# Side-chain preferences of a nanobody against a glutaredoxin domain protein

The target is a glutaredoxin domain-containing protein from Bacillales. Its binding site is mostly helical, with a few loop residues, and presents a mixture of hydrophobic, polar and charged side chains to a nanobody. All structures and binding outcomes described here come from computation, and none has been measured.

Target sequence: MKLYTKTICPKCLWVKSELENAGLAADLVNIDHDEEAKQAIVNAGFLSVPVLEADGKMIGDVKEIVSHIELIAQ

Starting nanobody sequence: QVQLVESGGGLVQAGGSLRLSCAASGFILNIIHMGWYRQAPGKQRELVAAIFSDGFTLYADFVEGRFTISRGNAKNTVYLQMNSLSVEDTAVYYCATLILLAPEVVRRYWGQGTQVTVSS

Residues are numbered sequentially along each chain, without an antibody numbering scheme. The starting nanobody meets the target through its framework and all three complementarity-determining regions (CDRs). Every mutation is in the nanobody, and each mutant is compared with the parent, the best design up to that point.

## Alanine 50 to tyrosine

Changing alanine 50 in CDR2 to tyrosine is predicted to be very harmful. Alanine rests against target Trp14, whereas tyrosine contacts target Glu18 and hydrogen-bonds to it. The nanobody shifts, and its His33 and Tyr37 lose their hydrogen bonds to Trp14 while gaining others, to target Glu18 and Asn21 respectively. The ring probably cannot fit where the methyl group sat.

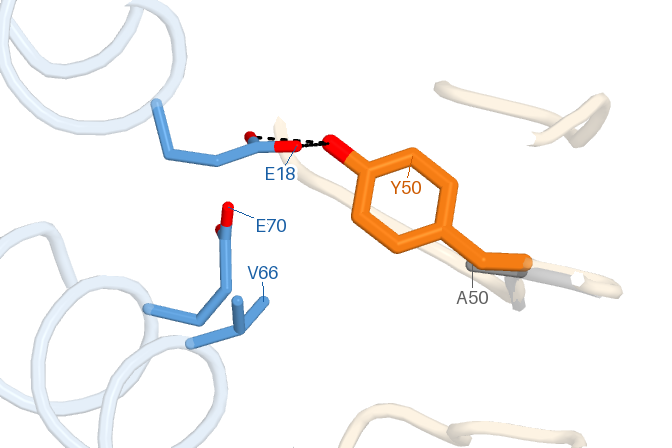
Alanine 50 (gray) to tyrosine (orange), with the old binder laid onto the new pose and target Glu18, Val66 and Glu70 in blue. In every panel, a dashed line is a polar contact in that particular model; the description keeps to bonds found in a majority of the models.

## Phenylalanine 52 to arginine

Mutating phenylalanine 52 to arginine, also in CDR2, is predicted to be severely harmful. The phenyl ring lies against target Lys11 and Trp14. The mutant cannot be placed reliably, so its contacts are unknown, but a flexible cation seems a poor substitute beside a lysine.

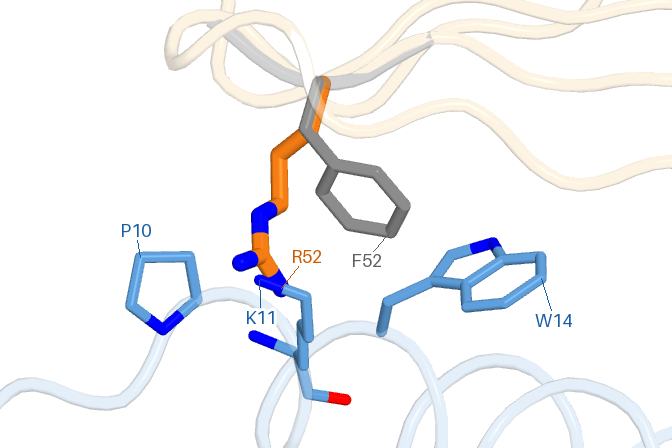
Phenylalanine 52 to arginine, laid onto the parent's pose, with target Pro10, Lys11 and Trp14.

## Aspartate 54 to glutamate

Lengthening aspartate 54 to glutamate is predicted to be harmless, though it brings no gain and is not kept. This CDR2 position loses its salt bridge to target Lys11. Elsewhere, nanobody Tyr59 gains a backbone hydrogen bond to target Lys63, and nanobody Leu47 leaves target Val66. The salt bridge may contribute little, or its loss may be offset.

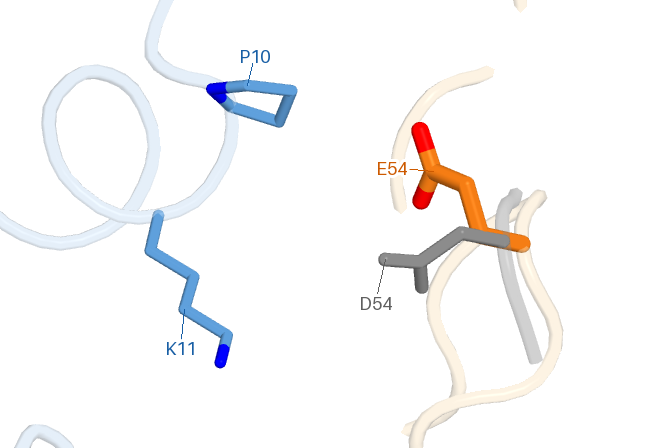
Aspartate 54 to glutamate, with target Pro10 and Lys11.

## Phenylalanine 56 to histidine

A strongly harmful effect is predicted for phenylalanine 56 to histidine. The original CDR2 ring packs against target Lys11, which histidine only grazes. Lysine carries a long hydrocarbon stem beneath its charge, and the smaller, more polar imidazole probably covers it less well.

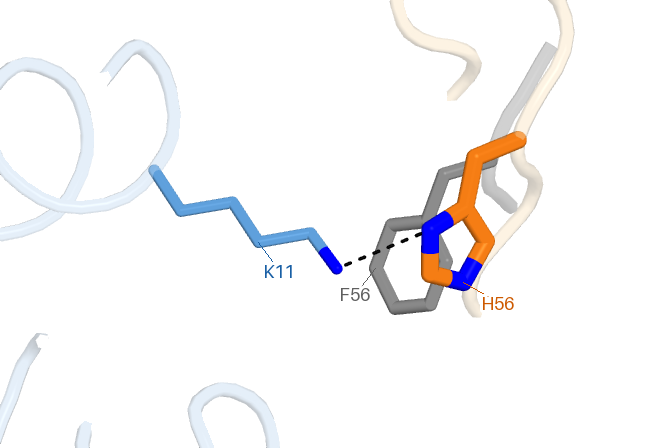
Phenylalanine 56 to histidine, with target Lys11.

## Isoleucine 32 to tryptophan and histidine 33 to methionine

Together, isoleucine 32 to tryptophan and histidine 33 to methionine in CDR1 are predicted to be harmful. Tryptophan retains the contact with target Pro10 and also reaches target Leu13. Methionine stays against target Trp14 but lacks the hydrogen bond that histidine made to it. Either the added bulk or the missing bond could be responsible, and this mutant cannot separate them.

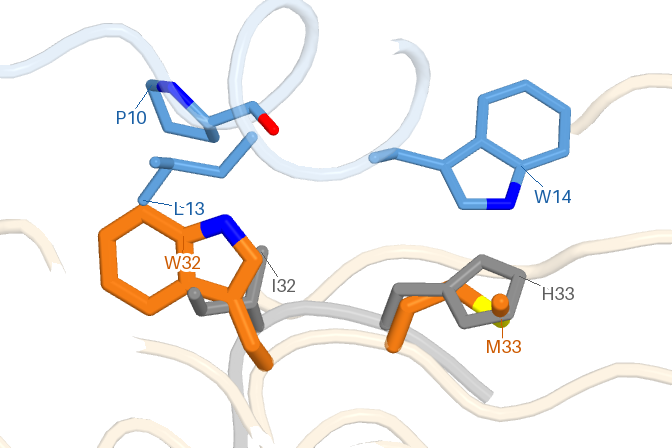
Isoleucine 32 to tryptophan and histidine 33 to methionine, with target Pro10, Leu13 and Trp14.

## Alanine 50 to arginine and leucine 98 to threonine

Combining alanine 50 to arginine with leucine 98 to threonine is predicted to be very harmful. Both original residues touch target Trp14, and the leucine, in CDR3, also meets target Ser17. No dependable arrangement emerges for the mutant. Crowding at position 50 would agree with the tyrosine result, but the loss of hydrophobic surface at position 98 may also matter.

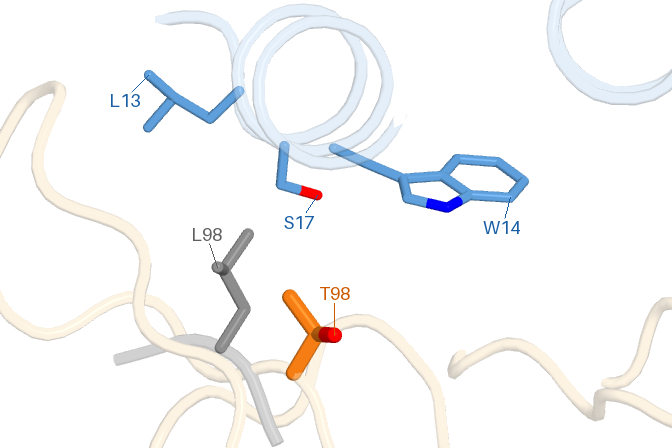
Leucine 98 to threonine, with target Leu13, Trp14 and Ser17.

## Valine 106 to threonine

In CDR3, valine 106 to threonine is predicted to be helpful, and this mutant becomes the parent. Both side chains lie against target Leu13, so the contacts do not explain the gain. Threonine has nearly the shape of valine, with a hydroxyl replacing one methyl, which may suit a position partly open to water.

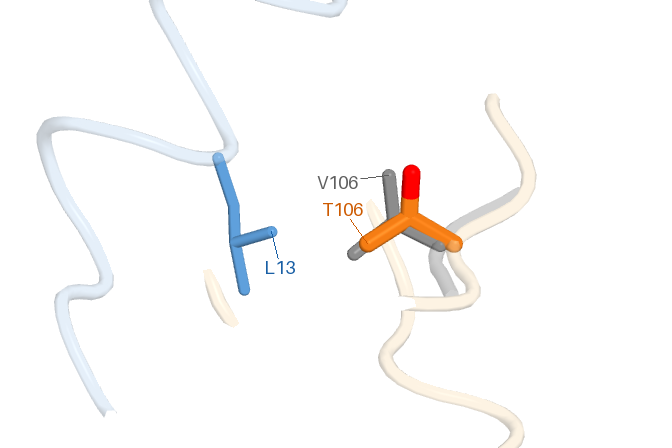
Valine 106 to threonine, with target Leu13.

## Threonine 106 to isoleucine

Changing the new threonine 106 to isoleucine is predicted to be highly harmful. Isoleucine extends the contact from target Leu13 to Lys16 and Ser17, and nanobody Phe52 reaches target Pro10. However, nanobody Leu47 loses target Val66, and the salt bridge from nanobody Asp54 to target Lys11 breaks. A larger nonpolar group may sit badly against polar neighbours, even though it touches more of the target.

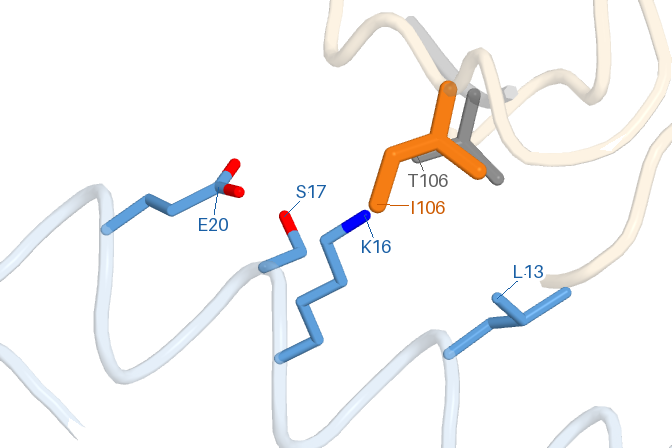
Threonine 106 to isoleucine, with target Leu13, Lys16, Ser17 and Glu20.

## Leucine 29 to serine

Leucine 29 to serine is predicted to be helpful and is carried forward alongside Thr106. Neither residue at this CDR1 position holds a lasting contact with the target, so the interface offers no direct explanation. An effect on the loop's shape or solvation is possible.

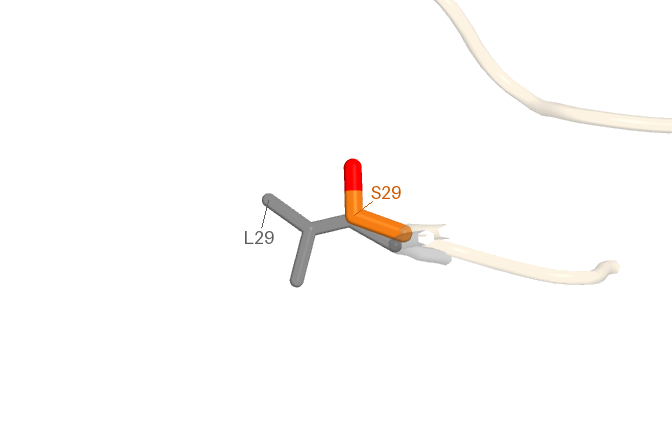
Leucine 29 to serine, with no target residue near enough to draw.

## Arginine 108 to glutamate

The charge reversal from arginine 108 to glutamate, in CDR3, is predicted to be severely harmful. Arginine hydrogen-bonds to target Ser17 and forms a salt bridge with target Glu18. Glutamate hydrogen-bonds to target Ser17 and Asn21, but brings a negative charge close to Glu18. Replacing attraction with repulsion is the likely cost, and nanobody Asp54 also loses its salt bridge.

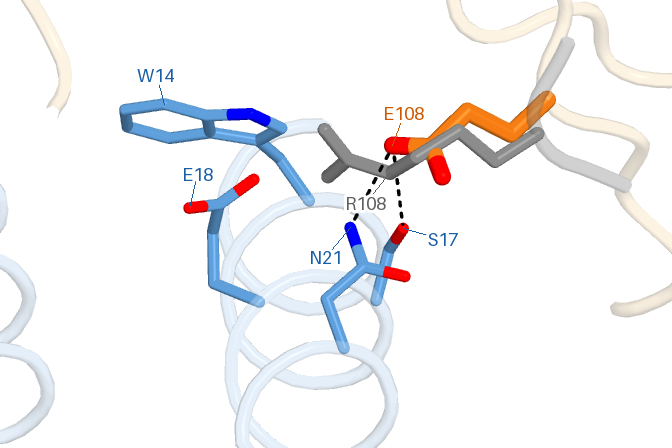
Arginine 108 to glutamate, with target Trp14, Ser17, Glu18 and Asn21.

## Arginine 108 to tyrosine

Mutating arginine 108 to tyrosine is also predicted to be very harmful. Tyrosine hydrogen-bonds to target Trp14 and Glu18 and lies against Ser17 and Asn21, but cannot pair charges with Glu18. Among other changes, nanobody Leu47 loses target Val66 and nanobody Asp54 loses its salt bridge. The new neutral contacts apparently cannot replace what arginine provides.

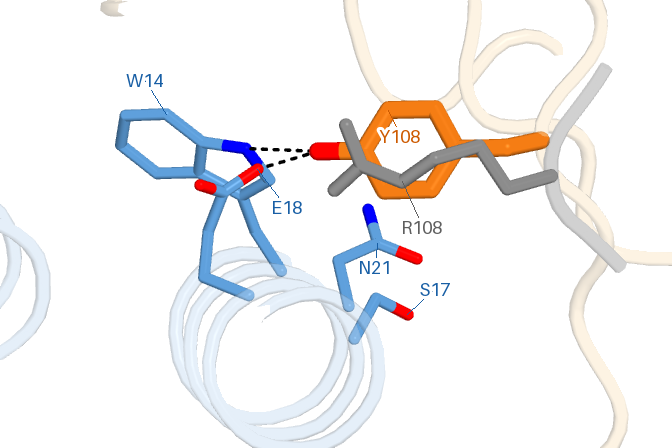
Arginine 108 to tyrosine, with target Trp14, Ser17, Glu18 and Asn21.

## Histidine 33 to tyrosine and leucine 58 to lysine

Histidine 33 to tyrosine, paired with leucine 58 to lysine in CDR2, is predicted to be strongly harmful. Both parent residues pack against target Trp14, and the histidine also hydrogen-bonds to it. The mutant's position on the target is uncertain. A larger ring or a new charge could each disturb the surroundings of Trp14, and neither can be singled out.

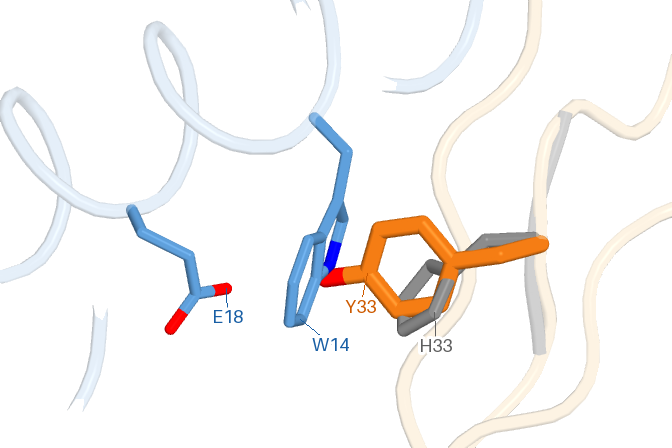
Histidine 33 to tyrosine, laid onto the parent's pose, with target Trp14 and Glu18.

## Histidine 33 to methionine and leucine 58 to valine

At the same positions, histidine 33 to methionine with leucine 58 to valine is predicted to be helpful, and both mutations enter the parent. Methionine packs against target Trp14 without the hydrogen bond, while valine keeps the contact with Trp14 and adds target Lys63.

Relative to the previous parent, nanobody Ala50, Phe52 and Phe56 gain contacts with target Trp14, Pro10 and Val62 respectively, although nanobody Asp54 loses its salt bridge. Closer nonpolar packing plausibly outweighs the polar losses. The credit belongs to the pair, since methionine was never tried alone and also appeared in a harmful combination.

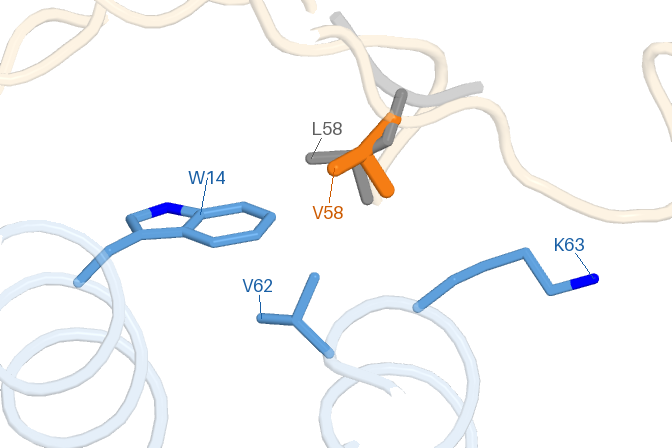
Leucine 58 to valine, with target Trp14, Val62 and Lys63.

## Glutamate 104 to serine

Shortening glutamate 104 to serine in CDR3 is predicted to be harmless, with no advantage, so the parent is unchanged. Glutamate only brushes target Thr7, Ile8, Leu13 and Lys16, and serine stays in faint contact with the last two. Such a peripheral side chain probably contributes little.

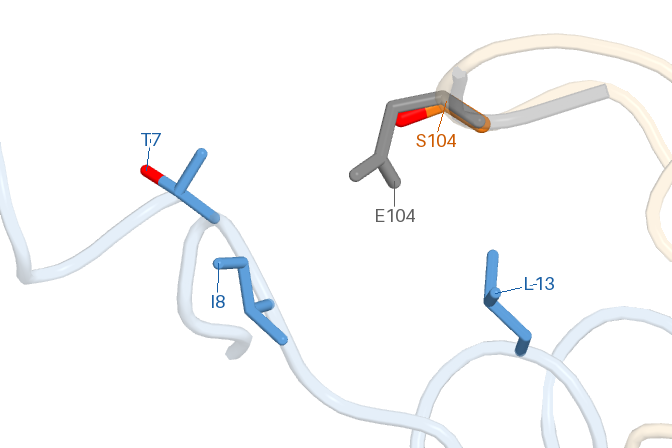
Glutamate 104 to serine, with target Thr7, Ile8 and Leu13.

## Methionine 33 to tryptophan

For methionine 33 to tryptophan, the predicted effect is harmful. Both residues pack against target Trp14, leaving no obvious cause in the contacts. A flexible methionine may adapt to the target's indole ring better than a bulky, rigid tryptophan does.

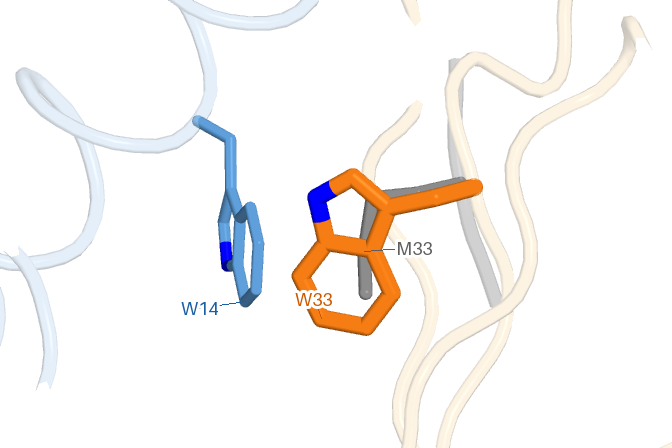
Methionine 33 to tryptophan, with target Trp14.

## Phenylalanine 52 to tyrosine

Phenylalanine 52 to tyrosine, which adds a single hydroxyl, is predicted to be very harmful. Either ring contacts target Pro10, Lys11 and Trp14, so a change of partners cannot account for the loss. The hydroxyl may be crowded, or shielded from water without a compensating hydrogen bond. Together with the arginine result, this suggests a need for a nonpolar side chain.

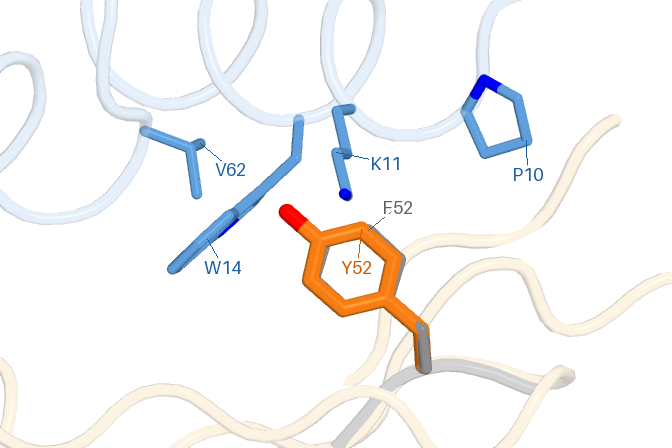
Phenylalanine 52 to tyrosine, with target Pro10, Lys11, Trp14 and Val62.

## Arginine 108 to leucine

Changing arginine 108 to leucine is predicted to be harmful. The hydrogen bond to target Ser17 and the salt bridge to target Glu18 disappear, leaving only glancing contact with target Ser17 and Asn21. All the replacements tried here remove the positive charge and fare worse, which supports a role for the pairing with Glu18.

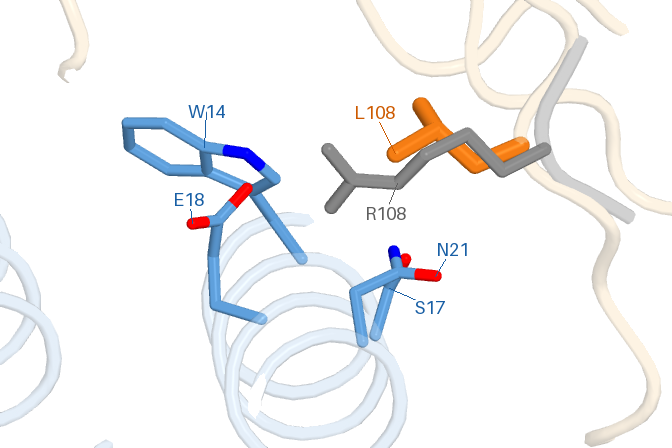
Arginine 108 to leucine, with target Trp14, Ser17, Glu18 and Asn21.

## Threonine 106 to serine

Trimming threonine 106 to serine is predicted to be harmless but no better, and threonine is retained. Serine still meets target Leu13. Nanobody Glu104 gains contact with target Thr7 and a backbone hydrogen bond to target Lys16, and nanobody Tyr59 gains one to target Lys63. The methyl group seems dispensable when the residue remains small and polar.

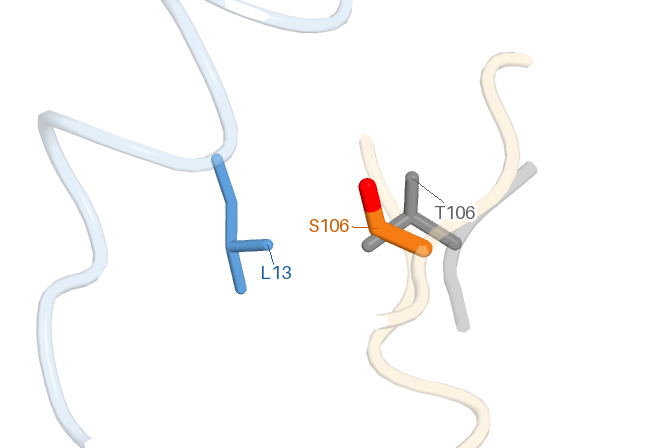
Threonine 106 to serine, with target Leu13.

## The final design and what the predictions favor

The best design combines leucine 29 to serine, histidine 33 to methionine, leucine 58 to valine and valine 106 to threonine. It is predicted to be far better than the starting nanobody, and its interface is modelled with confidence.

Final nanobody sequence: QVQLVESGGGLVQAGGSLRLSCAASGFISNIIMMGWYRQAPGKQRELVAAIFSDGFTVYADFVEGRFTISRGNAKNTVYLQMNSLSVEDTAVYYCATLILLAPEVTRRYWGQGTQVTVSS

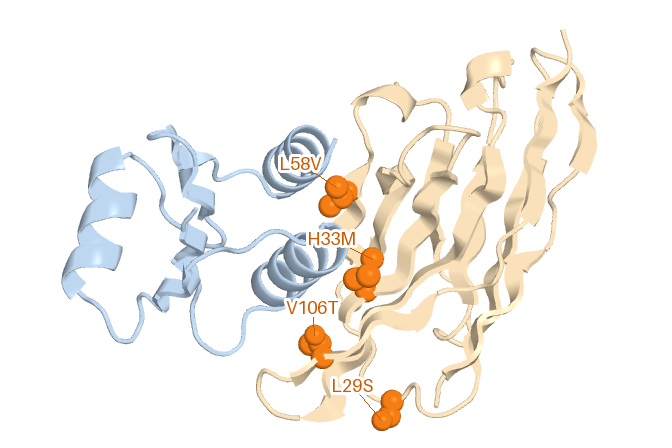
The final complex, with the target in pale blue, the nanobody in pale orange and side chains that differ from the start as orange spheres.

The predictions favor a close, largely nonpolar fit around target Trp14, supplied by nanobody Met33, Leu47, Ala50, Phe52, Val58 and Leu98. Position 50 is best kept small, methionine and valine are favored together at 33 and 58, and phenylalanine is preferred at both 52 and 56, against target Lys11. In CDR3, the favored residues are arginine at 108, facing target Ser17 and Glu18, and threonine or serine at 106, beside target Leu13. Away from the interface, serine is preferred to leucine at nanobody position 29.

The modelled framework adds polar links from Tyr37 to target Trp14 and Glu18, from Gln44 to the backbone of target Ala73, and from Asp61 to target Lys63, although these positions were not varied. Nanobody positions 54 and 104 tolerate the substitutions tried. The predictions argue against bulk at 50, tryptophan at 33, more polar replacements at 52 or 56, isoleucine at 106 and loss of the positive charge at 108.